Mutations in a minibinder against a Pseudomonas DUF3597 protein

The target was a DUF3597 family protein from an unclassified Pseudomonas.

Target sequence: MSIISSILEKLGFGTANASTPASPDASTAPTAGSASPSSGASSQPTPDQLSAEITKLKEGNPGLNPQSSIVDLLKALNLDSSMENRKKLAEEVGISSYEGTPEQNIALHKAVLNKATQG

Starting binder sequence: SEVERMIRKLFPEEKDFKTVKSIVDKNPEAKRIIRYQLIKMVRAMEAGMPKGIYYVKVYAAIKKKIEYYEKKDPNSEVVKTLKEFLKAFMENS

This is the structural model for those sequences.
């Protein structure tokens, strides 16, 4: 599973993977509460949906800036924000020679958000 | 102190605060250079400038200072301290 997919799942946008419905035999102790509540969430957010979820993420993490910092975005999602993990993420979005400079982190942040909205 | 307060505002996580403070305290001339950038960062943050934008500006400014001092003495304590600061800086950008 890619780091991009992990970011999308943490933001509430699941992949549209029809081959793995997560409804095995569910524990059904409260019948009223477990009647098939799930409906298909979009696997690919629009830019507005993504922006709204990141704003909610900021509200839950007021000391972080996930809207403008890839390091803070990863931290707010409780994902590994280390240089090593960011190098892997850079490879996933096609950034070569990533060294973690602030300019490269801006590019990485943009590329991640663009990738997330393209599916 | 003023520098310490600015570092705490910009690097609120205890690990990051301790790291940056220890680097800044290593060399008085590097501390002066970094202090100027800390002032600019706090002002930018309080004015609502996106973190990435003022981080790019500060990175570029410190790089230019490193180049200046490297021409005089590439092994100077100022150069070493500024490079350490940039490494810590990149972990928070």
């Amino acid at each position: 599973m890619s780091i991009i997919s992990s970011i999308l799942e943490k933001l509430g946008f699941g992949t549209a993977n029809a081959s793995t419905p997560a409804s095995p035999d569910a524990s059904t102790a409260p019948t009223a509460g477990s009647a098939s509540p799930s409906s298909g969430a979009s696997s690919q957010p629009t830019p507005d949906q993504l922006s709204a979820e990141i704003t909610k993420l900021k509200e839950g993490n007021p000391g972080l800036n996930p809207q403008s910092s890839i390091v803070d975005l990863l931290k707010a999602l409780n994902l590994d924000s280390s240089m090593e993990n960011r190098k892997k993420l850079a490879e996933e979005v096609g950034i070569s020679s990533y060294e973690g400079t602030p300019e490269q982190n801006i590019a990485l942040h943009k590329a991640v958000l663009n990738k997330a909205t393209q599916g | 102190s003023e520098v310490e307060r600015m570092i705490r505002k910009l690097f609120p996580e205890e690990k990051d605060f301790k790291t940056v403070k220890s680097i800044v305290d290593k060399n008085p001339e590097a501390k002066r250079i970094i202090r100027y950038q800390l002032i600019k960062m706090v002002r930018a943050m309080e004015a609502g400038m996106p973190k990435g934008i003022y981080y790019v500006k500060v990175y570029a400014a410190i790089k230019k200072k490193i180049e200046y001092y490297e021409k005089k003495d590439p092994n100077s304590e100022v150069v070493k301290t500024l490079k350490e600061f940039l490494k810590a800086f990149m972990e928070n950008s």

All structures were computed, and every effect on binding was a prediction drawn from the modelled interface rather than a measurement.

Introducing E13Y and K51N into the starting binder was predicted to lower binding. The binder's Glu13, in a loop, had formed a salt bridge with target Lys75, and its Lys51, in helix 4, another with target Asp72. Tyrosine and asparagine carry no charge, and the variant could not be placed reliably on the target. The lost charge pairs were a likely cause, though their separate effects were unknown. The starting binder remained the working design.

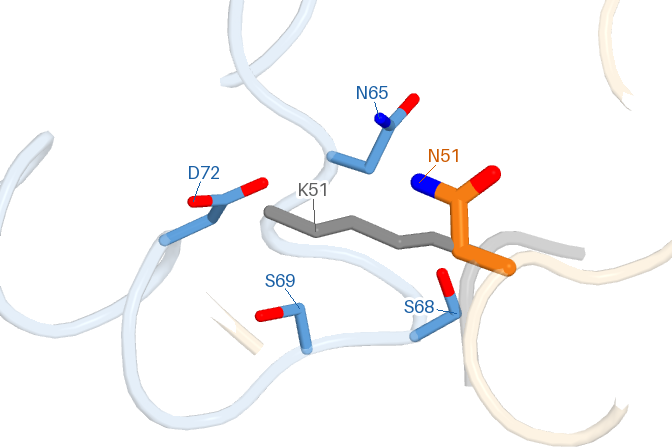
K51N near target Asn65, Ser68, Ser69 and Asp72, with the old side chain in gray, the new one in orange and target residues in blue. Each close-up shows one of several predicted models, with close polar atoms joined by dashes; the text counts only contacts that most of the models share.

The binder was next changed by V58A, and the computed result was stronger binding. Neither valine nor alanine at this helix 4 position made lasting contact with the target. Elsewhere, binder Met90 gained a backbone hydrogen bond to target Arg86, so the smaller side chain may have acted indirectly, by letting the helices settle differently. This variant became the working design.

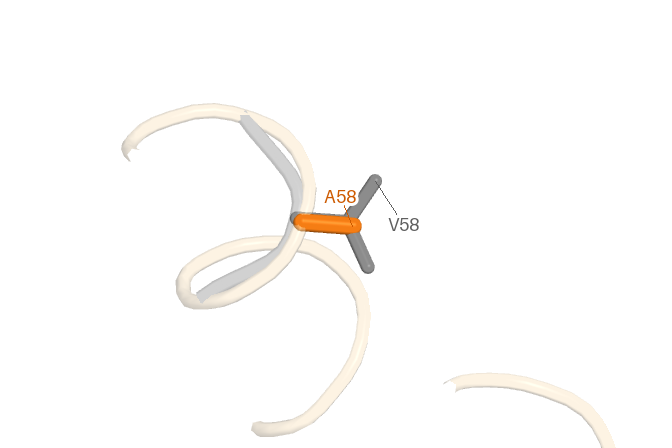
V58A, with no target residue near enough to be drawn.

Our model suggested that S93L greatly hindered recognition of the target. Ser93, the binder's C-terminal residue, had made a backbone hydrogen bond to target Ser69, rested against Pro102 and hydrogen-bonded to Asn105. Leucine has no hydroxyl and needs more room, which probably suited this partly polar site poorly. No dependable binding arrangement emerged, and serine was kept.

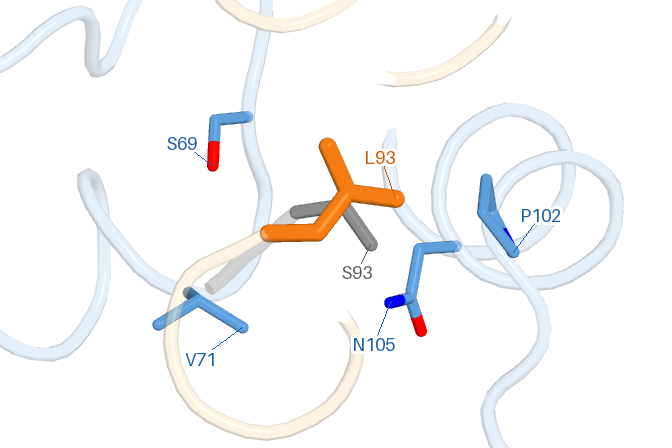
S93L beside target Ser69, Val71, Pro102 and Asn105.

Introducing V56A was expected to leave binding about the same. In helix 4 of the binder, Val56 had lain against target Pro102, Glu103 and Ile106, whereas alanine reached only Pro102. The wider contact of valine's branched side chain apparently added little. With no clear gain, the working design was unchanged.

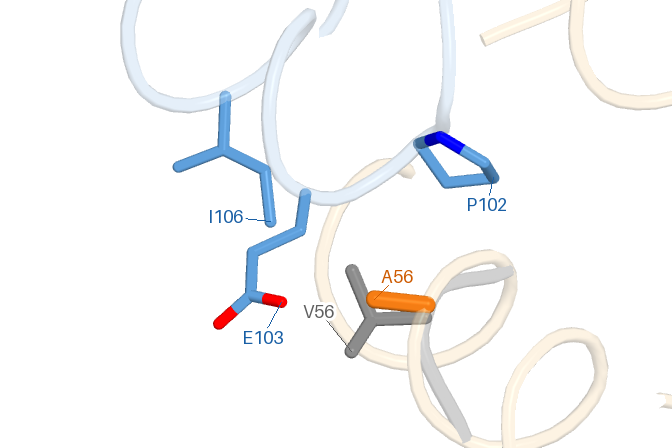
V56A facing target Pro102, Glu103 and Ile106.

When the binder was changed by Y55F, V56A, K64R and L86A together, predicted binding improved. In helix 4, Tyr55 had packed against target Pro102, but phenylalanine, lacking the hydroxyl, only grazed it. Ala56 here touched target Pro102 and Glu103. Binder positions 64 and 86 had no persistent contact with the target before or after. These contacts did not explain the gain, and although V56A alone had been neutral, no single mutation could be credited. All four entered the working design.

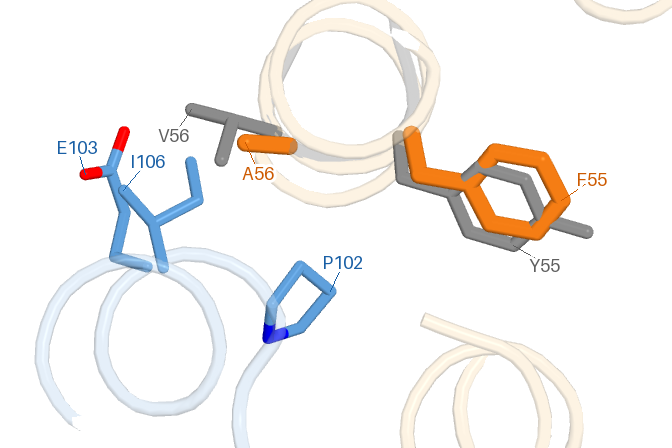
V56A and Y55F near target Pro102, Glu103 and Ile106.

The model indicated that K51E, Y59W, N92L and S93Y together severely hindered recognition. Binder Lys51 had packed against target Asn65 and Asp72, made a backbone hydrogen bond to Ser68 and paired its charge with Asp72, which glutamate would be expected to repel. Tryptophan enlarged binder Tyr59, which lay on target Thr101 and Pro102, while leucine replaced the lightly engaged Asn92 and tyrosine brought a bulky ring to the Ser93 site. With several plausible faults and no well-defined complex, the variant was set aside.

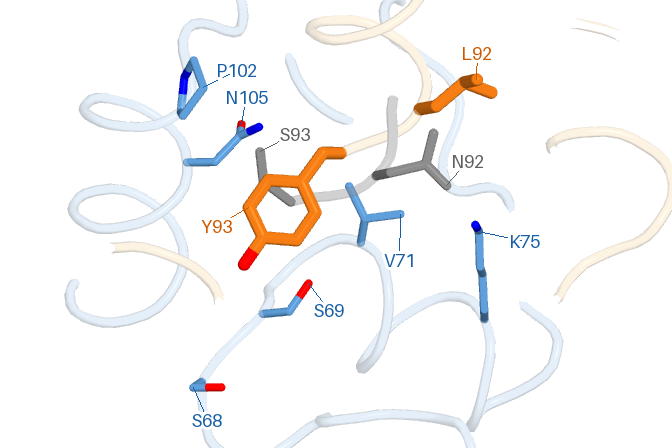
S93Y and N92L among target Ser68, Ser69, Val71, Lys75, Pro102 and Asn105.

Introducing K51R and E91S was predicted to lower binding sharply. In the binder, Arg51 preserved the salt bridge to target Asp72 and the contacts with Asn65 and Ser68, but no longer packed against Asp72. In helix 5, Glu91 had formed a salt bridge with target Arg86, whereas serine merely brushed Val71, Lys75 and Arg86. The missing charge pair was a reasonable suspect, although arginine's broader tip may also have fitted less well. Neither mutation was kept.

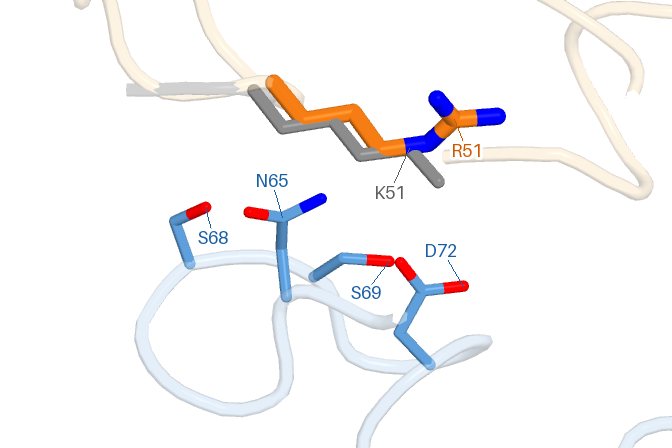
K51R beside target Asn65, Ser68, Ser69 and Asp72.

The binder was then changed by E13A, F55Y, Y59F and N92D, and a large impairment of binding was computed. Ala13 gave up the salt bridge to target Lys75. Asp92 formed a new one with that lysine but also brought its negative charge close to target Asp72. The aromatic exchanges at binder positions 55 and 59 left their contacts as they were, while binder Lys51 lost its backbone hydrogen bond to target Ser68. The variant was dropped, and it suggested that a new salt bridge may be of little use when a like charge lies beside it.

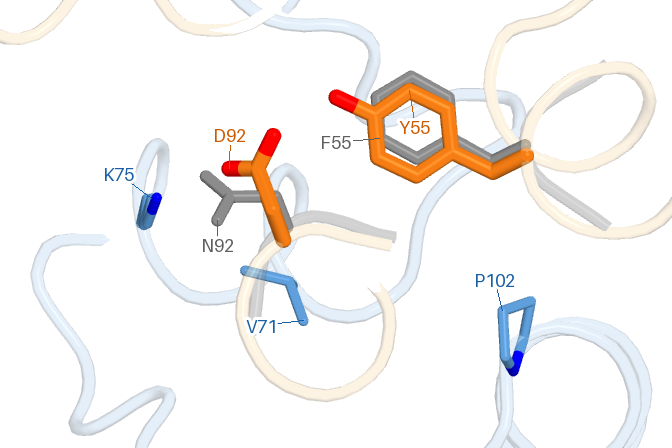
N92D and F55Y with target Val71, Lys75 and Pro102.

Our model suggested that F55L hindered recognition. Both side chains only skimmed target Pro102, and binder Ser93 even gained a hydrogen bond between its backbone and that of target Ile70. The contacts therefore did not account for the decline. The aromatic ring may have supported the binder's own structure, and Phe55 stayed.

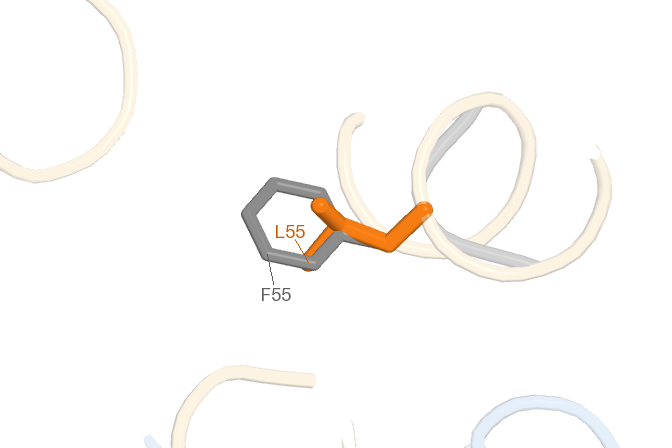
F55L, with no target residue within drawing distance.

Introducing E13A, F55V, M90I and E91A was expected to weaken binding greatly, and the variant found no convincing position on the target. The alanines removed the binder's charge partners for target Lys75 and Arg86, and valine removed the ring at position 55. Binder Met90, in helix 5, had lain against target Met83, Gly100 and Thr101, with backbone hydrogen bonds to Arg86 and Asn105. Shorter, branched isoleucine might not follow that surface as flexible methionine did, but its effect could not be separated from the rest. The working design stood.

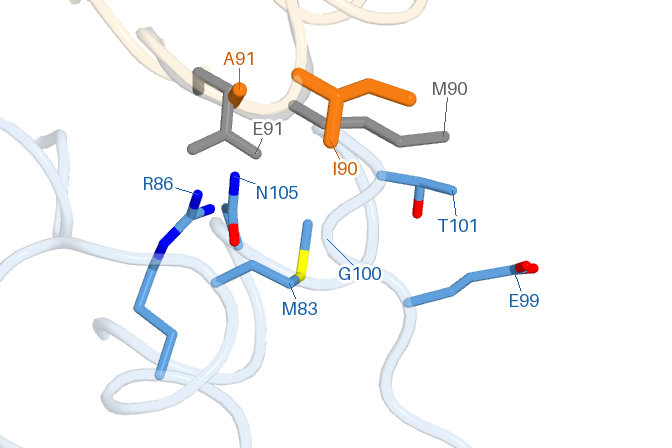
M90I and E91A near target Met83, Arg86, Glu99, Gly100, Thr101 and Asn105.

Changing the binder by E13A, P50G, K51R and E91R led to a steep fall in predicted binding. Binder Glu91 had paired with target Arg86, so arginine there would set one positive charge against another, while Ala13 could not pair with target Lys75. Glycine probably loosened the loop in which binder Pro50 had lightly touched target Ser68, just ahead of the swap of lysine for arginine. No reliable complex was available to test these explanations, and the mutations were discarded.

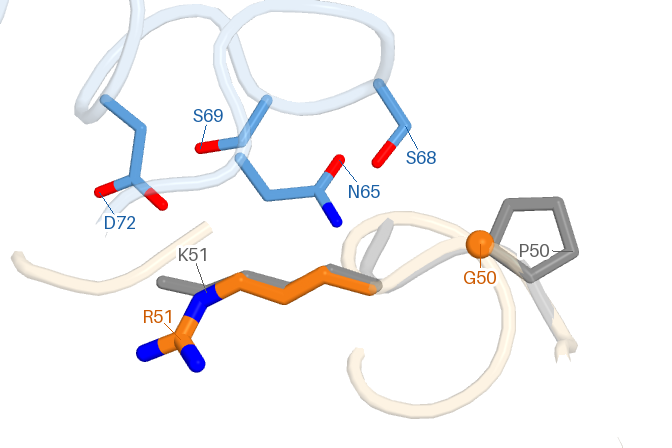
K51R and P50G beside target Asn65, Ser68, Ser69 and Asp72.

According to the model, K51I with I53M strongly hindered recognition. Binder Ile51 still packed against target Asn65 and Ser68, but the salt bridge to Asp72 and the backbone hydrogen bond to Ser68 were gone. Methionine at binder position 53, like isoleucine before it, scarcely reached target Ile106. Farther away, Asp16 in the binder's helix 2 lost a salt bridge to target Lys75. Nonpolar contact seemed a poor substitute for the lysine's polar interactions, though the two mutations were not tested separately. Neither was adopted.

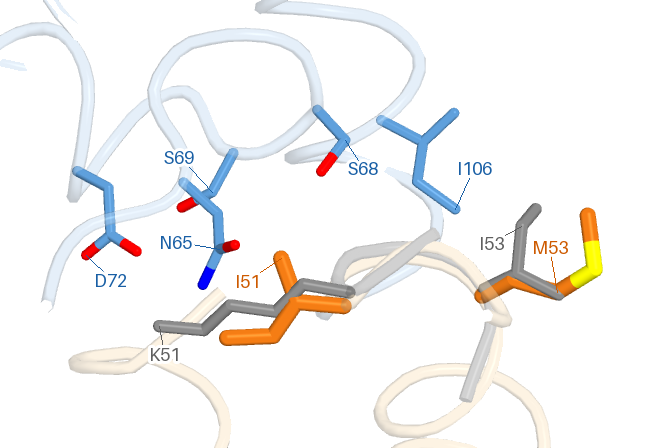
K51I and I53M with target Asn65, Ser68, Ser69, Asp72 and Ile106.

Introducing S76G and F89L was predicted to raise binding. Binder position 76 lay in a loop and had no regular contact with the target in either form. In helix 5, Phe89 had packed on target Pro102, which the smaller leucine hardly touched. Binder Gly52 gained a hydrogen bond between its backbone and that of target Ser68, while binder Met90 stopped packing against target Met83. A small reseating of the binder might explain the gain, but it could not be assigned to either mutation. Both joined the working design.

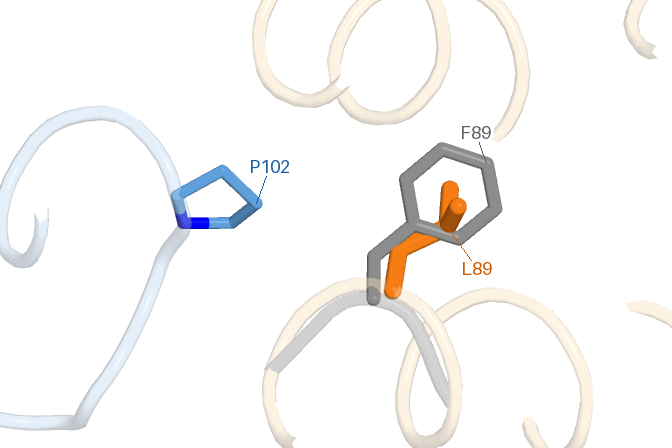
F89L next to target Pro102.

The binder was changed by S93G, and a major loss of binding followed in the prediction. Glycine kept the backbone hydrogen bond to target Ser69 but lost the packing on Pro102 and the hydrogen bond to Asn105. Binder Asn92 gained a hydrogen bond to target Lys75, but binder Glu13 no longer packed against that lysine, and binder Glu91 lost its salt bridge to target Arg86. Because removing the side chain had hurt, as had enlarging it, serine appeared to contribute contacts of its own and perhaps to steady the chain end. It was retained.

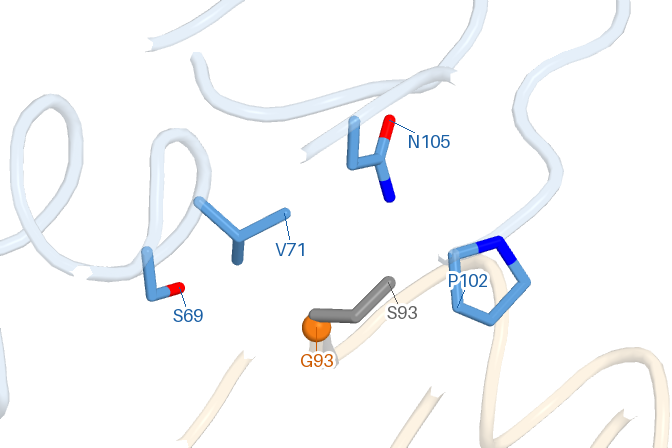
S93G beside target Ser69, Val71, Pro102 and Asn105.

Our model suggested that Y59H weakened recognition. Histidine in helix 4 lay against target Thr101 and Pro102 just as tyrosine had, and binder Met90 gained contact with Pro102, so no lost contact explained the result. Aromatic rings often pack well against proline, and the smaller, more polar imidazole may have covered it less effectively. Tyr59 remained.

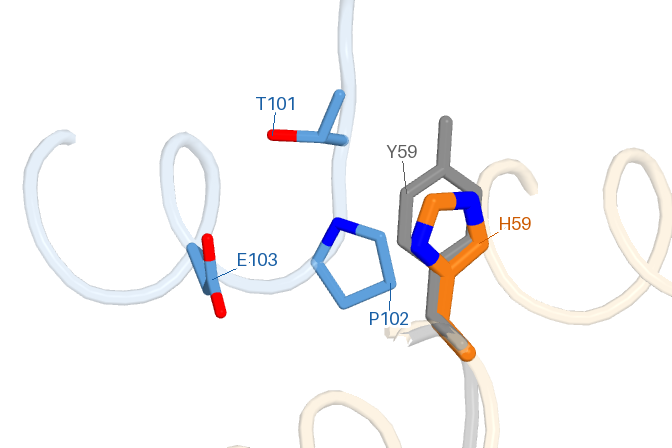
Y59H facing target Thr101, Pro102 and Glu103.

Introducing D16E, K51R, F55Y and Y59K was expected to reduce binding drastically. The first two mutations kept the charges that had paired with target Lys75 and Asp72 but altered their reach and shape. F55Y restored a hydroxyl near target Pro102, and Y59K replaced the ring covering Thr101 and Pro102 with a flexible, charged chain. Losing that ring was a plausible contributor, but the variant had no trustworthy binding arrangement from which to judge, and it was not carried forward.

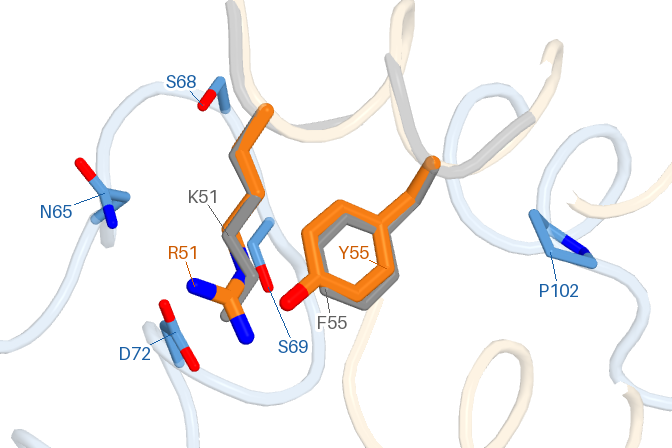
K51R and F55Y, with the variant laid onto the earlier design's pose, near target Asn65, Ser68, Ser69, Asp72 and Pro102.

When the binder was changed by S93H, computed binding fell heavily and the complex became uncertain. Histidine can form hydrogen bonds, but its ring is much larger than the serine side chain that had sat among target Ser69, Pro102 and Asn105. Polarity alone seemed insufficient at this site, and Ser93 stayed.

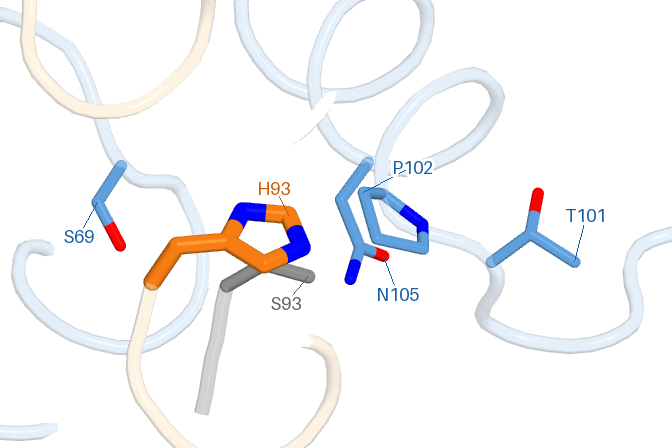
S93H among target Ser69, Thr101, Pro102 and Asn105.

The model indicated that E91L with S93Q greatly hindered recognition, again without a credible placement on the target. Leucine could not replace the salt bridge from binder Glu91 to target Arg86, and glutamine would hold its polar group farther out than the serine that had bonded to target Asn105. Either change could have been responsible, and both were rejected.

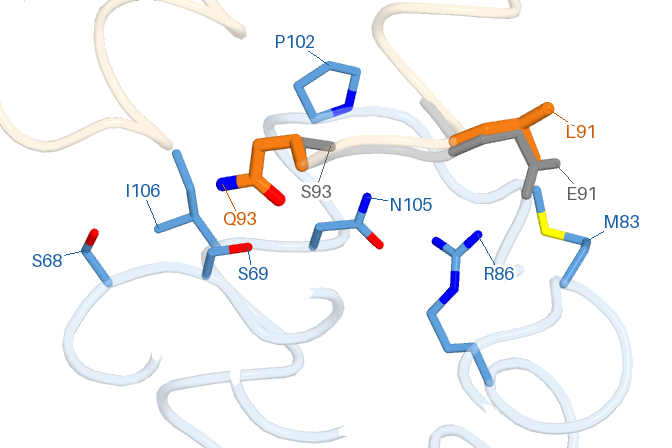
S93Q and E91L near target Ser68, Ser69, Met83, Arg86, Pro102, Asn105 and Ile106.

Introducing E13K and N92Q was predicted to lower binding substantially. Binder Glu13 had both packed against target Lys75 and formed a salt bridge with it, whereas Lys13 lay against target Leu64 instead. Binder Gln92 made a hydrogen bond to Lys75, which asparagine had only grazed. That bond apparently did not offset the charge reversal, although neither mutation was tested alone. The working design was unchanged.

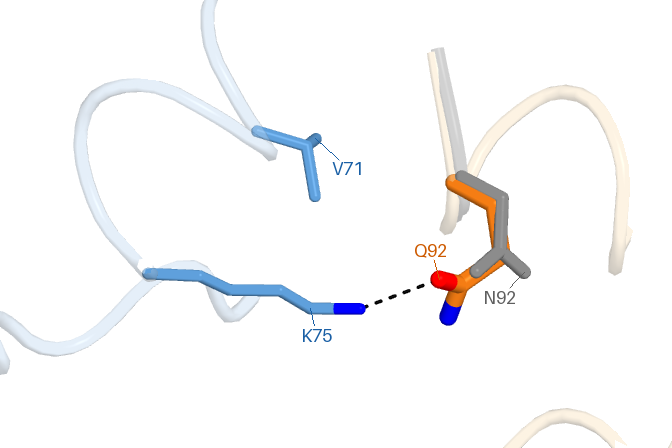
N92Q beside target Val71 and Lys75.

The best design overall was thus the one reached with S76G and F89L, which also carried Y55F, V56A, V58A, K64R and L86A. It was predicted to bind far better than the starting binder, with a confidently modelled interface.

Final binder sequence: SEVERMIRKLFPEEKDFKTVKSIVDKNPEAKRIIRYQLIKMVRAMEAGMPKGIYFAKAYAAIKRKIEYYEKKDPNGEVVKTLKEFAKALMENS

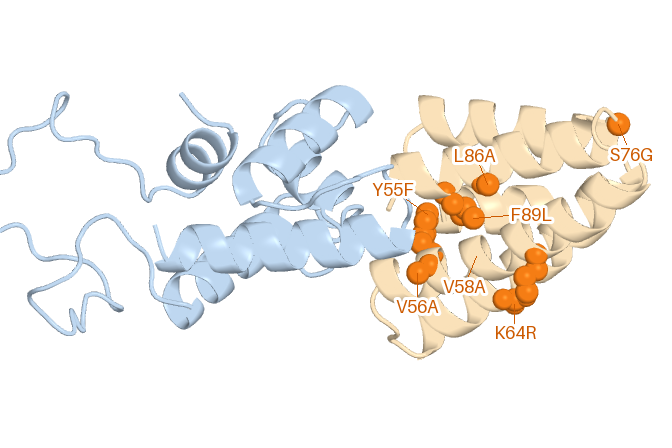
The whole final complex, with the target in pale blue, the binder in pale orange and the side chains that differ from the start as orange spheres.

The predictions favored a binder that matched the target's charges, with Lys51 opposite target Asp72, Glu13 and Asp16 opposite target Lys75, and Glu91 opposite target Arg86. Every variant that altered one of these binder residues fared worse, even with arginine at position 51, although each also carried other mutations. Beside the lysine, the backbone of binder Gly52 bonded to that of target Ser68.

Around target Gly100, Thr101 and Pro102, the predictions favored close packing by the binder's Tyr59 and Met90, with alanine sufficient at position 56. Tyrosine was preferred to histidine at 59, and phenylalanine to leucine at 55. The clearest preference was for small, polar Ser93, which engaged target Ser69, Pro102 and Asn105 and could not be exchanged for glycine, leucine or histidine without a large predicted loss. The changes to avoid were extra bulk or a missing side chain at that terminus, and removed or reversed charges at the salt bridges. The computed gains came from variants that left those residues intact and changed, mostly to smaller side chains, positions at the edge of the interface or away from it.